Q: What are the two sequences?

A: The target is a DUF3347 domain-containing protein: MKQLIRAALPVLAVILFAACNNNPEAAKSENTTDSMTHEGHDHSHMSENSAPAAAAVQLKDDKLNAVYQHYVHLTTALINGDEASAKIASNAIEAGAATVDGGNALGTSAAKITAAKDIEAQRIAYADLSNNFISLVKKSGLNSGALYVDYCPMAMESKGAYWLSANEEVKNPYFGEKMMTCGEVKETLK

The starting minibinder, 66 residues long, is: NPEIARLRRVQDYLYRFLDELWRLMQASGGGEAARYKREFDAAVVFLHEVDRRLKRAEREAARAAA

A model of the two together, with the target as the first chain:
């Protein structure tokens, strides 16, 4: 136990530490915000905030649109580690799921988040909820905007997990601040 | 519990390290990205071992307190 932890940890830490601390010189070569400082001054000031992209999303199924708003709140709560807000959002998703054709699995998943004892249990149940919601969104289709199916291979004890976001910038709801950038866009829904 | 505290510190360090490796993989291309991915995957294996030991230590502490 102590011997294993001591031996394994120093070796990994030393190798990875050296690679991270001294090797990322190349990552700084693109520090020029030349184009960004002008944001295109073509009047797309809303696009700089990314909020307009999220607000532009409309699903073809009106009842699912209402659920989507609560899904956004749930995702944001988990990104921020806000257990109370996640519970409120999952309650609303459960209620909305009852009005959606094929919504039973989504409602069951939402109830598990509501019943979860802590944020970690909420994030575990969120994986199934996201899969169920993505399935419903794909069946509905979009009237406007775009949604990104994001994937983090580390989530769910490295089994991987998905979620849906209107923003291309990755903010991870499974880890929040512990590992905020873990995610890649696997699919774009339009 | 000092073993639990130590394991949590190691876990916290590993999460930060993995987040940096992920960022470097996304910012890199070709062979460099592949090297960061190999380091990432190796660190994940180590994190899983730390997680298992932490869960075991927590269960043992709970039983001793009962």
């Amino acid at each position: 136990m102590k011997q294993l932890i001591r031996a394994a940890l120093p070796v990994l830490a030393v190798i990875l530490f050296a690679a991270c601390n001294n090797n990322p010189e190349a990552a700084k070569s693109e520090n020029t915000t030349d184009s960004m400082t002008h944001e295109g001054h073509d009047h797309s000031h809303m696009s700089e905030n990314s909020a307009p992209a999220a607000a532009a999303v409309q699903l073809k199924d009106d009842k699912l649109n209402a659920v989507y708003q609560h899904y956004v709140h749930l995702t944001t709560a988990l990104i921020n580690g806000d257990e109370a807000s996640a519970k409120i959002a999952s309650n609303a998703i459960e209620a909305g799921a009852a009005t959606v054709d094929g919504g039973n699995a989504l409602g069951t998943s939402a109830a598990k988040i509501t019943a979860a004892k802590d944020i970690e249990a909420q994030r575990i149940a969120y994986a199934d909820l996201s899969n169920n919601f993505i399935s419903l969104v794909k069946k509905s289709g979009l009237n406007s905007g775009a949604l990104y199916v994001d994937y983090c291979p580390m989530a769910m004890e490295s089994k991987g997990a998905y979620w849906l976001s209107a923003n291309e910038e990755v903010k991870n709801p499974y880890f929040g601040e512990k590992m905020m950038t873990c995610g890649e866009v696997k699919e774009t829904l339009k | 519990n000092p073993e639990i505290a130590r394991l949590r510190r190691v876990q916290d360090y590993l999460y930060r390290f993995l987040d940096e490796l992920w960022r470097l993989m996304q910012a890199s291309g070709g062979g460099e990205a592949a090297r960061y991915k190999r380091e990432f995957d190796a660190a994940v294996v180590f994190l899983h071992e730390v997680d298992r030991r932490l869960k075991r230590a927590e269960r043992e502490a709970a039983r001793a307190a009962a």

Q: Where do they meet?

A: Every structure and binding outcome here comes from computation, not experiment. The binder's two helices lie mainly against target loops. On helix 1, Tyr15 touches target Phe175 and Lys178, Leu18 and Asp19 meet target Met179, and Trp22 covers target Pro153 and Thr181 through Glu184. Helix 2 faces target Met154, Glu157 and Ser158. Each step makes substitutions in the template, meaning the best binder so far.

Q: What happens with aspartate 19 to tyrosine and phenylalanine 46 to arginine?

A: The modelled interface deteriorates, so the template stays. Asp19 hydrogen-bonds to target Thr181, including its backbone, while Phe46 on helix 2 rests against target Ala8 and Leu12. A bulky ring could disrupt those bonds, or a charge could suit the nonpolar patch poorly, but the variant cannot be placed reliably.

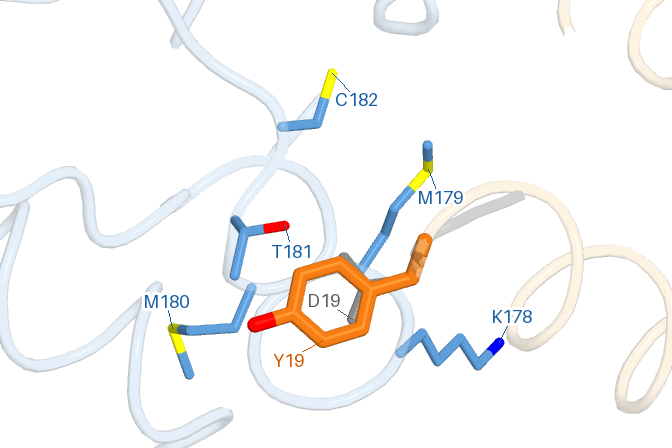
Aspartate 19 to tyrosine is overlaid on the earlier pose near target Met179 and Thr181, with the old side chain gray, the new orange and target residues blue. Throughout, dashed lines are the polar contacts of just the one model drawn; the text goes by what most predictions agree on, which may be fewer bonds.

Q: And tyrosine 36 to aspartate with glutamate 39 to tryptophan?

A: The modelled interface is essentially unchanged, and neither is kept. These helix 2 positions have no stable target partner in the template, which may explain the indifference. The variant's placement is uncertain.

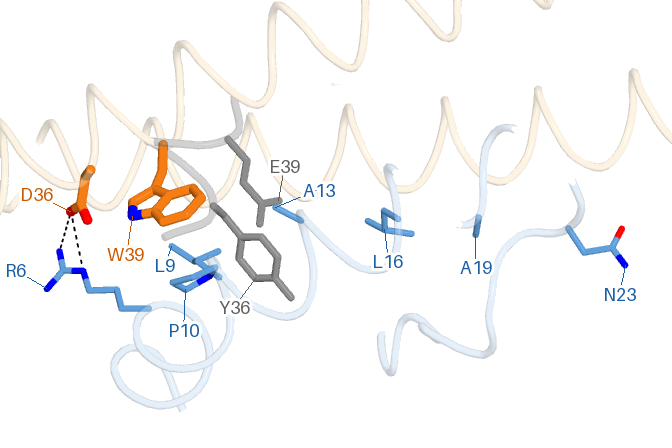
Glutamate 39 to tryptophan and tyrosine 36 to aspartate appear with target Leu9, Ala13 and Leu16.

Q: What about valine 10 to histidine, glutamate 39 to histidine and phenylalanine 46 to tyrosine?

A: The modelled interface deteriorates, and the set is dropped. Val10 on helix 1 touches target Leu9, beside the patch under Phe46. Added polarity may be unwelcome against these hydrophobic residues, though no dependable pose confirms it.

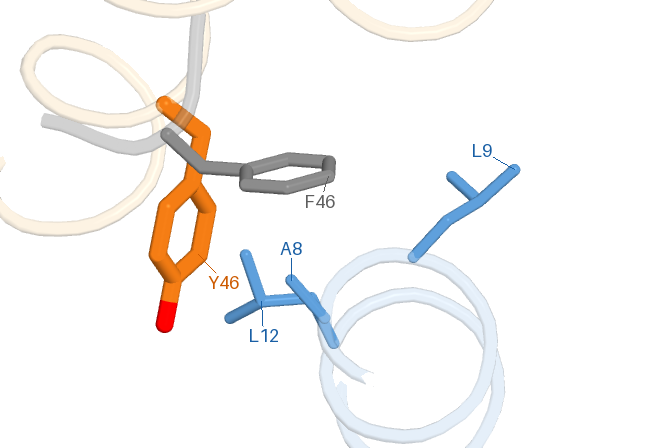
Phenylalanine 46 to tyrosine is overlaid on the earlier pose by target Ala8, Leu9 and Leu12.

Q: Leucine 7 to methionine, phenylalanine 17 to leucine and phenylalanine 46 to leucine?

A: The modelled interface holds about level, leaving the template in place. On helix 1, Leu7 has no lasting contact and Phe17 leans on target Leu16. The new contacts are unresolved, but leucine stays hydrophobic and may adequately replace both rings.

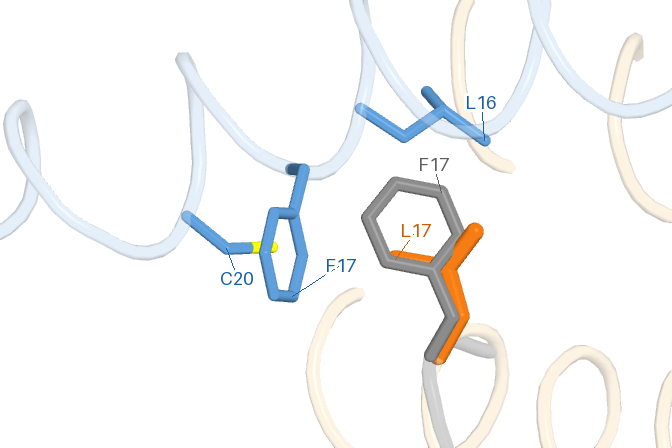
Phenylalanine 17 to leucine is overlaid on the earlier pose near target Leu16, Phe17 and Cys20.

Q: Suppose phenylalanine 17 to leucine comes with leucine 7 to phenylalanine?

A: Again the modelled interface is about the same, and nothing carries forward. Although this variant's position is also unclear, both steps suggest that the binder's ring against target Leu16 is dispensable.

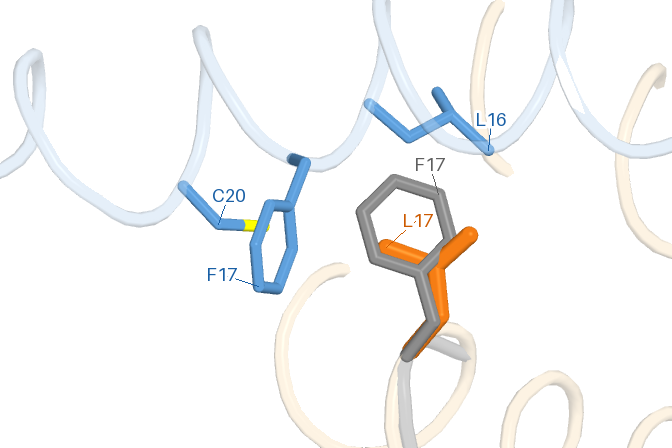
Phenylalanine 17 to leucine is superimposed on the earlier pose beside target Leu16, Phe17 and Cys20.

Q: How do tyrosine 13 to tryptophan and glutamine 26 to methionine fare?

A: The modelled interface improves, and both helix 1 substitutions enter the template. Tyr13 only grazes target Phe17, and Trp13 finds no steady partner. Gln26 brushes target Glu184, a strand residue, whereas flexible Met26 settles against it. That packing may help, but the pose also shifts, so the credit is uncertain.

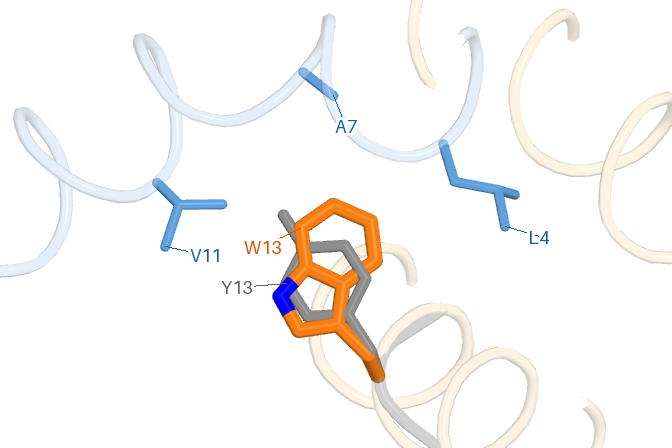
Tyrosine 13 to tryptophan appears near target Leu4, Ala7 and Val11, with the old binder overlaid on the new pose.

Q: What of leucine 14 to tyrosine, leucine 18 to tyrosine and glutamate 20 to alanine?

A: The modelled interface deteriorates sharply, so the template stands. Of these helix 1 residues, only Leu18 has a consistent contact, with target Met179. A larger, hydroxyl-bearing ring may crowd that spot, although the variant has no trustworthy pose.

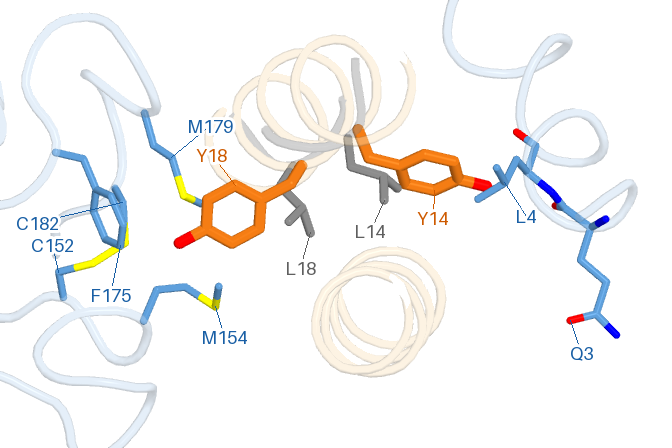
Leucine 18 to tyrosine and leucine 14 to tyrosine are overlaid on the earlier pose near target Met154, Phe175 and Met179.

Q: Phenylalanine 17 to tyrosine, glutamate 20 to tryptophan and valine 44 to leucine?

A: The modelled interface deteriorates greatly, and all are discarded. Positions 17 and 20 lack steady contacts in this template, while Val44 on helix 2 sits against target Met154. Leucine may be too long there, but its contacts cannot be established.

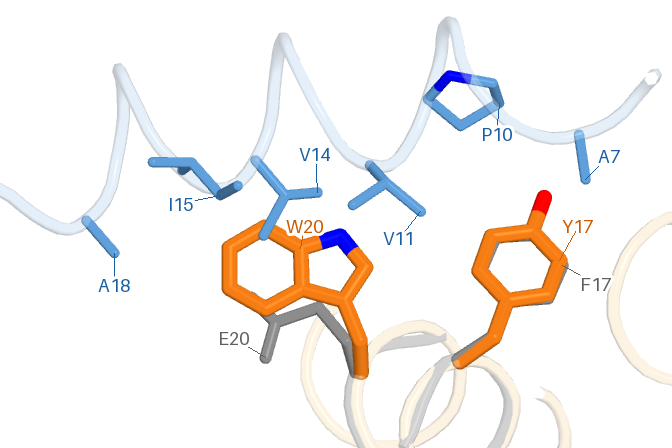
Phenylalanine 17 to tyrosine and glutamate 20 to tryptophan are overlaid on the earlier pose near target Val11, Val14 and Ile15.

Q: What follows from tryptophan 13 to tyrosine, aspartate 19 to histidine and methionine 26 to arginine?

A: The modelled interface deteriorates severely, and the template is retained. Asp19 now hydrogen-bonds to target Thr181 and the backbone of target Met180, a network that histidine's ring may not reproduce. Met26's packing against target Glu184 is also at risk. With no reliable pose, either explanation is tentative.

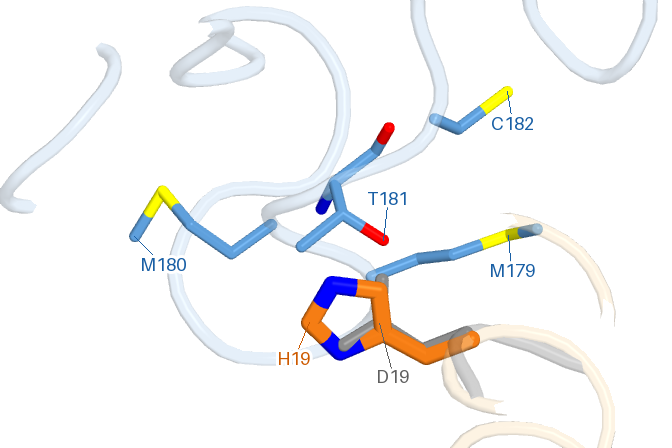
Aspartate 19 to histidine is overlaid on the earlier pose beside target Met179, Met180 and Thr181.

Q: And leucine 24 to lysine, glutamate 39 to asparagine and phenylalanine 40 to methionine?

A: With these the modelled interface deteriorates, so none stays. Only Phe40, on helix 2, steadily engages the target, spanning its Met154 and Met179. Aromatic rings pack well against methionine, and a flexible chain may fill the space less well, though the new arrangement is unresolved.

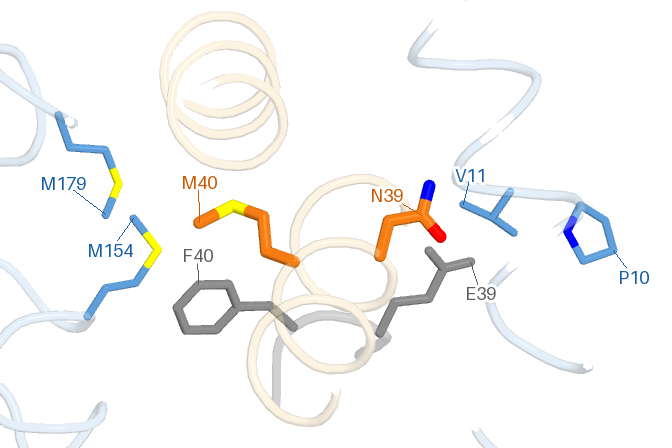
Phenylalanine 40 to methionine and glutamate 39 to asparagine appear with target Met154 and Met179.

Q: How about glutamine 11 to glutamate, phenylalanine 17 to tyrosine and aspartate 19 to asparagine?

A: The modelled interface improves, making this the template. Two idle helix 1 positions reach the target: Glu11 grazes its Lys178, and Tyr17 lies against its Leu12 and Ile15. Asn19 still touches target Met179 but trades aspartate's hydrogen bonds for bonding to the target's Lys178 backbone, plausibly because its amide can donate a hydrogen bond.

As the pose shifts, Leu18 gains target Met154, His48 meets target Glu157, and Lys55 forms a salt bridge with target Glu120. Trp22 loses packing against target Thr181 and a bond to target Gly183, and Met26 leaves target Glu184. No single substitution can claim the gain.

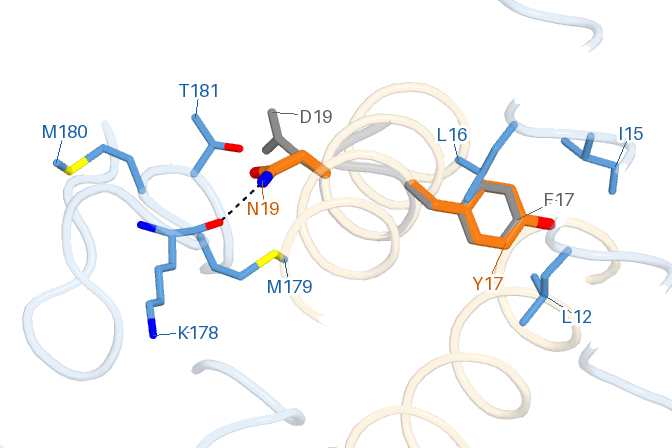
Aspartate 19 to asparagine and phenylalanine 17 to tyrosine appear with target Leu12, Ile15 and Lys178, the old binder overlaid on the new pose.

Q: Tyrosine 17 to leucine, leucine 18 to methionine and arginine 53 to glutamate?

A: The modelled interface deteriorates markedly, and the template stays. Arg53 on helix 2 has no stable partner, so suspicion falls on disturbing Tyr17's packing or Leu18's fit against target Met154 and Met179. The variant is too uncertainly placed to tell.

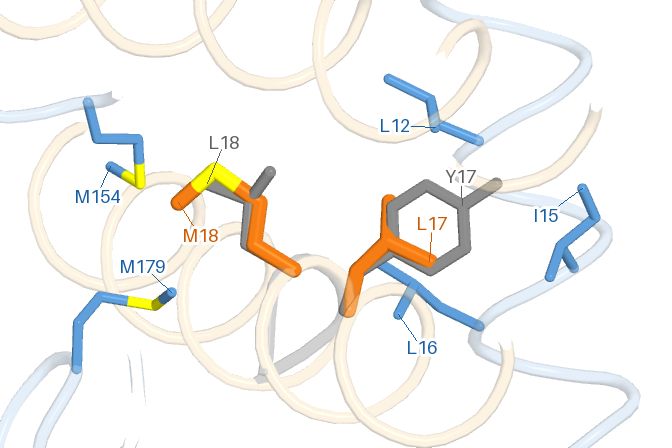
Tyrosine 17 to leucine and leucine 18 to methionine are overlaid on the earlier pose near target Leu12, Ile15, Met154 and Met179.

Q: What comes of asparagine 19 to threonine, valine 44 to methionine and arginine 53 to histidine?

A: The modelled interface deteriorates steeply, and none is adopted. Threonine may be too short to reach the target's Lys178 backbone, and methionine may crowd target Met154. Both are inferences from the template, since no convincing pose emerges.

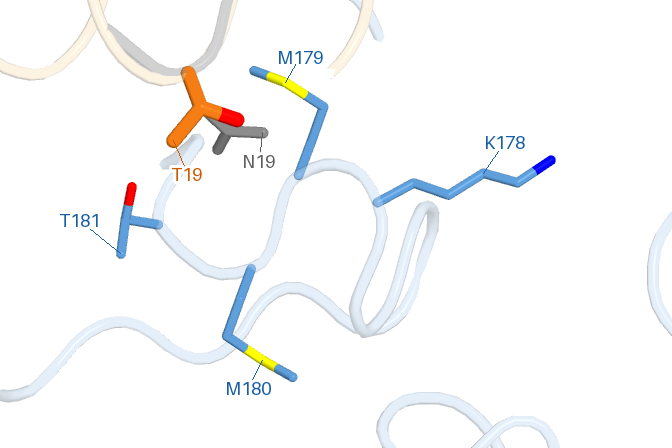
Asparagine 19 to threonine is overlaid on the earlier pose beside target Lys178 and Met179.

Q: And leucine 24 to phenylalanine, methionine 25 to arginine and valine 44 to alanine?

A: The modelled interface improves greatly, and all three join the template. On helix 1, position 24 remains without a steady contact, but Arg25 makes a salt bridge to target Glu184 where Met25 has no partner. Ala44 exchanges valine's packing for a light touch on target Met154 and Ser158. Its small size may let the helix settle, because in the shifted pose Lys37 reaches target Pro153 and His48 bonds to the target's Ser158 backbone. Trp22 also gains target Glu184. The effects of charge and size cannot be separated here.

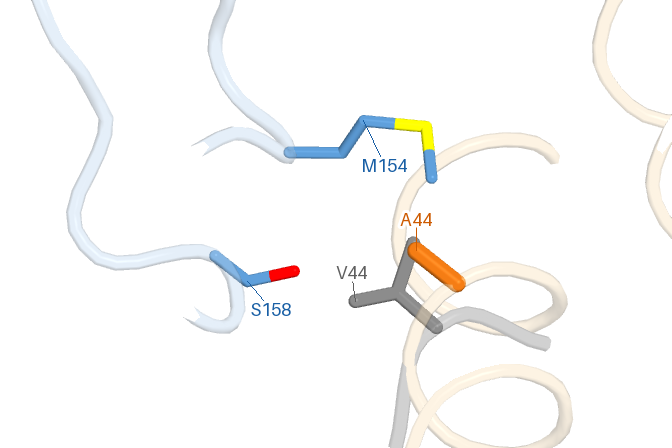
Valine 44 to alanine appears with target Met154 and Ser158.

Q: What about arginine 25 to tyrosine, phenylalanine 46 to arginine and aspartate 51 to serine?

A: The modelled interface improves, and the template takes all three. Tyr25 replaces the salt bridge to target Glu184 with a hydrogen bond. Position 46 has no steady contact before or after, which may be why arginine is tolerated. On helix 2, Ser51 has no stable partner but removes a negative charge near target Glu120, probably easing repulsion. The pose moves, returning Met26 to target Glu184, bonding His48 to the target's Met154 backbone and pairing Arg52 with target Glu157.

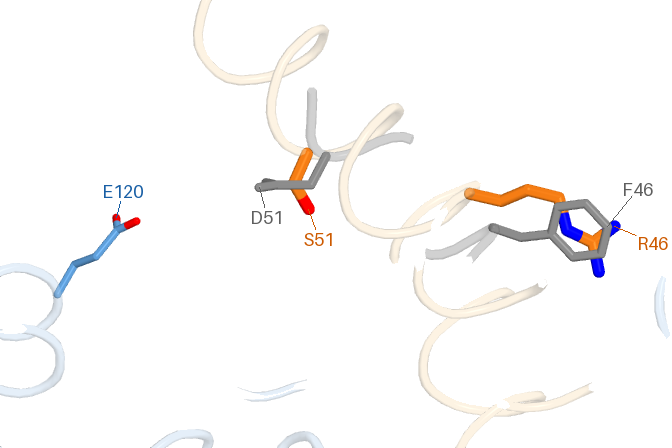
Phenylalanine 46 to arginine and aspartate 51 to serine appear with target Glu120.

Q: Tryptophan 13 to tyrosine, leucine 18 to isoleucine and asparagine 19 to phenylalanine?

A: The modelled interface deteriorates, so these are set aside. Position 13 stays disengaged, and Ile18 keeps leucine's methionine partners. Phe19 lies against target Met179 and Thr181 but gives up the hydrogen bond to target Lys178, while a pose shift moves Phe40 off target Met179 and onto target Pro153. Either loss could matter.

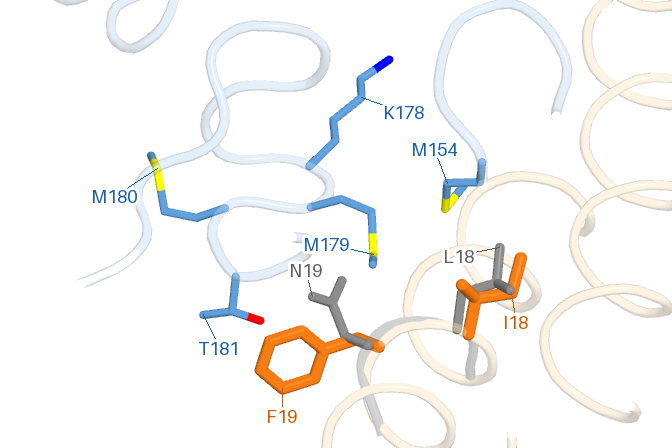
Asparagine 19 to phenylalanine and leucine 18 to isoleucine appear with target Met154, Lys178, Met179 and Thr181.

Q: How do asparagine 19 to tyrosine, tyrosine 25 to arginine and methionine 26 to lysine fare?

A: The modelled interface deteriorates heavily, and the template holds. Arg25 is accommodated in an earlier template, so likelier causes are a ring displacing Asn19's hydrogen bond or lysine upsetting Met26's packing against target Glu184. There is no credible pose to decide between them.

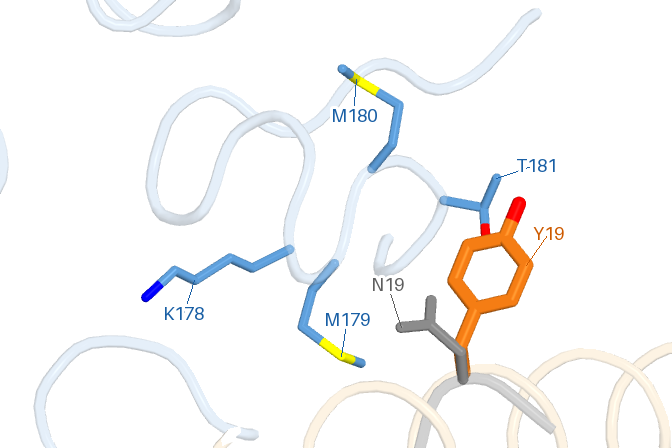
Asparagine 19 to tyrosine is overlaid on the earlier pose near target Lys178, Met179 and Thr181.

Q: Which design is best overall?

A: The template that gains Tyr25, Arg46 and Ser51, whose interface is confidently modelled and predicted to be far better than the starting one: NPEIARLRRVEDWLYRYLNELWRFYMASGGGEAARYKREFDAAAVRLHEVSRRLKRAEREAARAAA

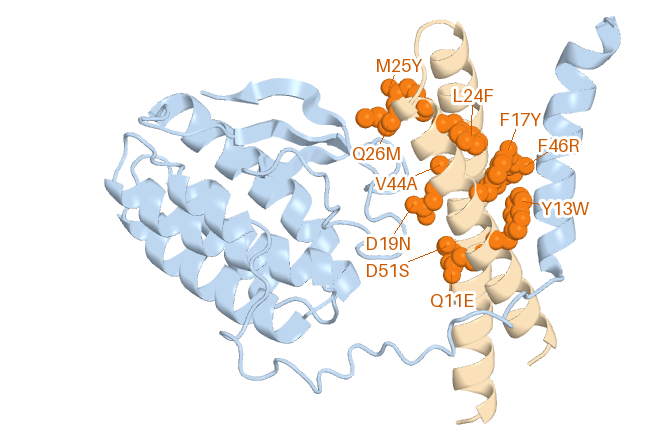
The final complex shows the target in pale blue and the binder in pale orange, with side chains that differ from the start as orange spheres.

Q: What does this target want from a binder?

A: The predictions favor hydrophobic cover for its loops: Leu18 and Phe40 on target Met154 and Met179, Tyr15 against target Phe175, Lys178 and Met179, and Trp22 across target Pro153 and Cys182 through Glu184. They favor hydrogen bonds to the loop backbones, from a compact amide at binder position 19 and histidine at 48, with a small residue at 44. Around that core, Tyr25 bonds to target Glu184 as Met26 lies against it, and positive Arg52 and Lys55 pair with target Glu157 and Glu120.

Because substitutions come in groups, the cautions are inferences. On the binder, the predictions disfavor rings or threonine at 19, enlarging 44 to leucine or methionine, replacing Leu18 or Phe40, and leaving a negative charge at 51 beside target Glu120.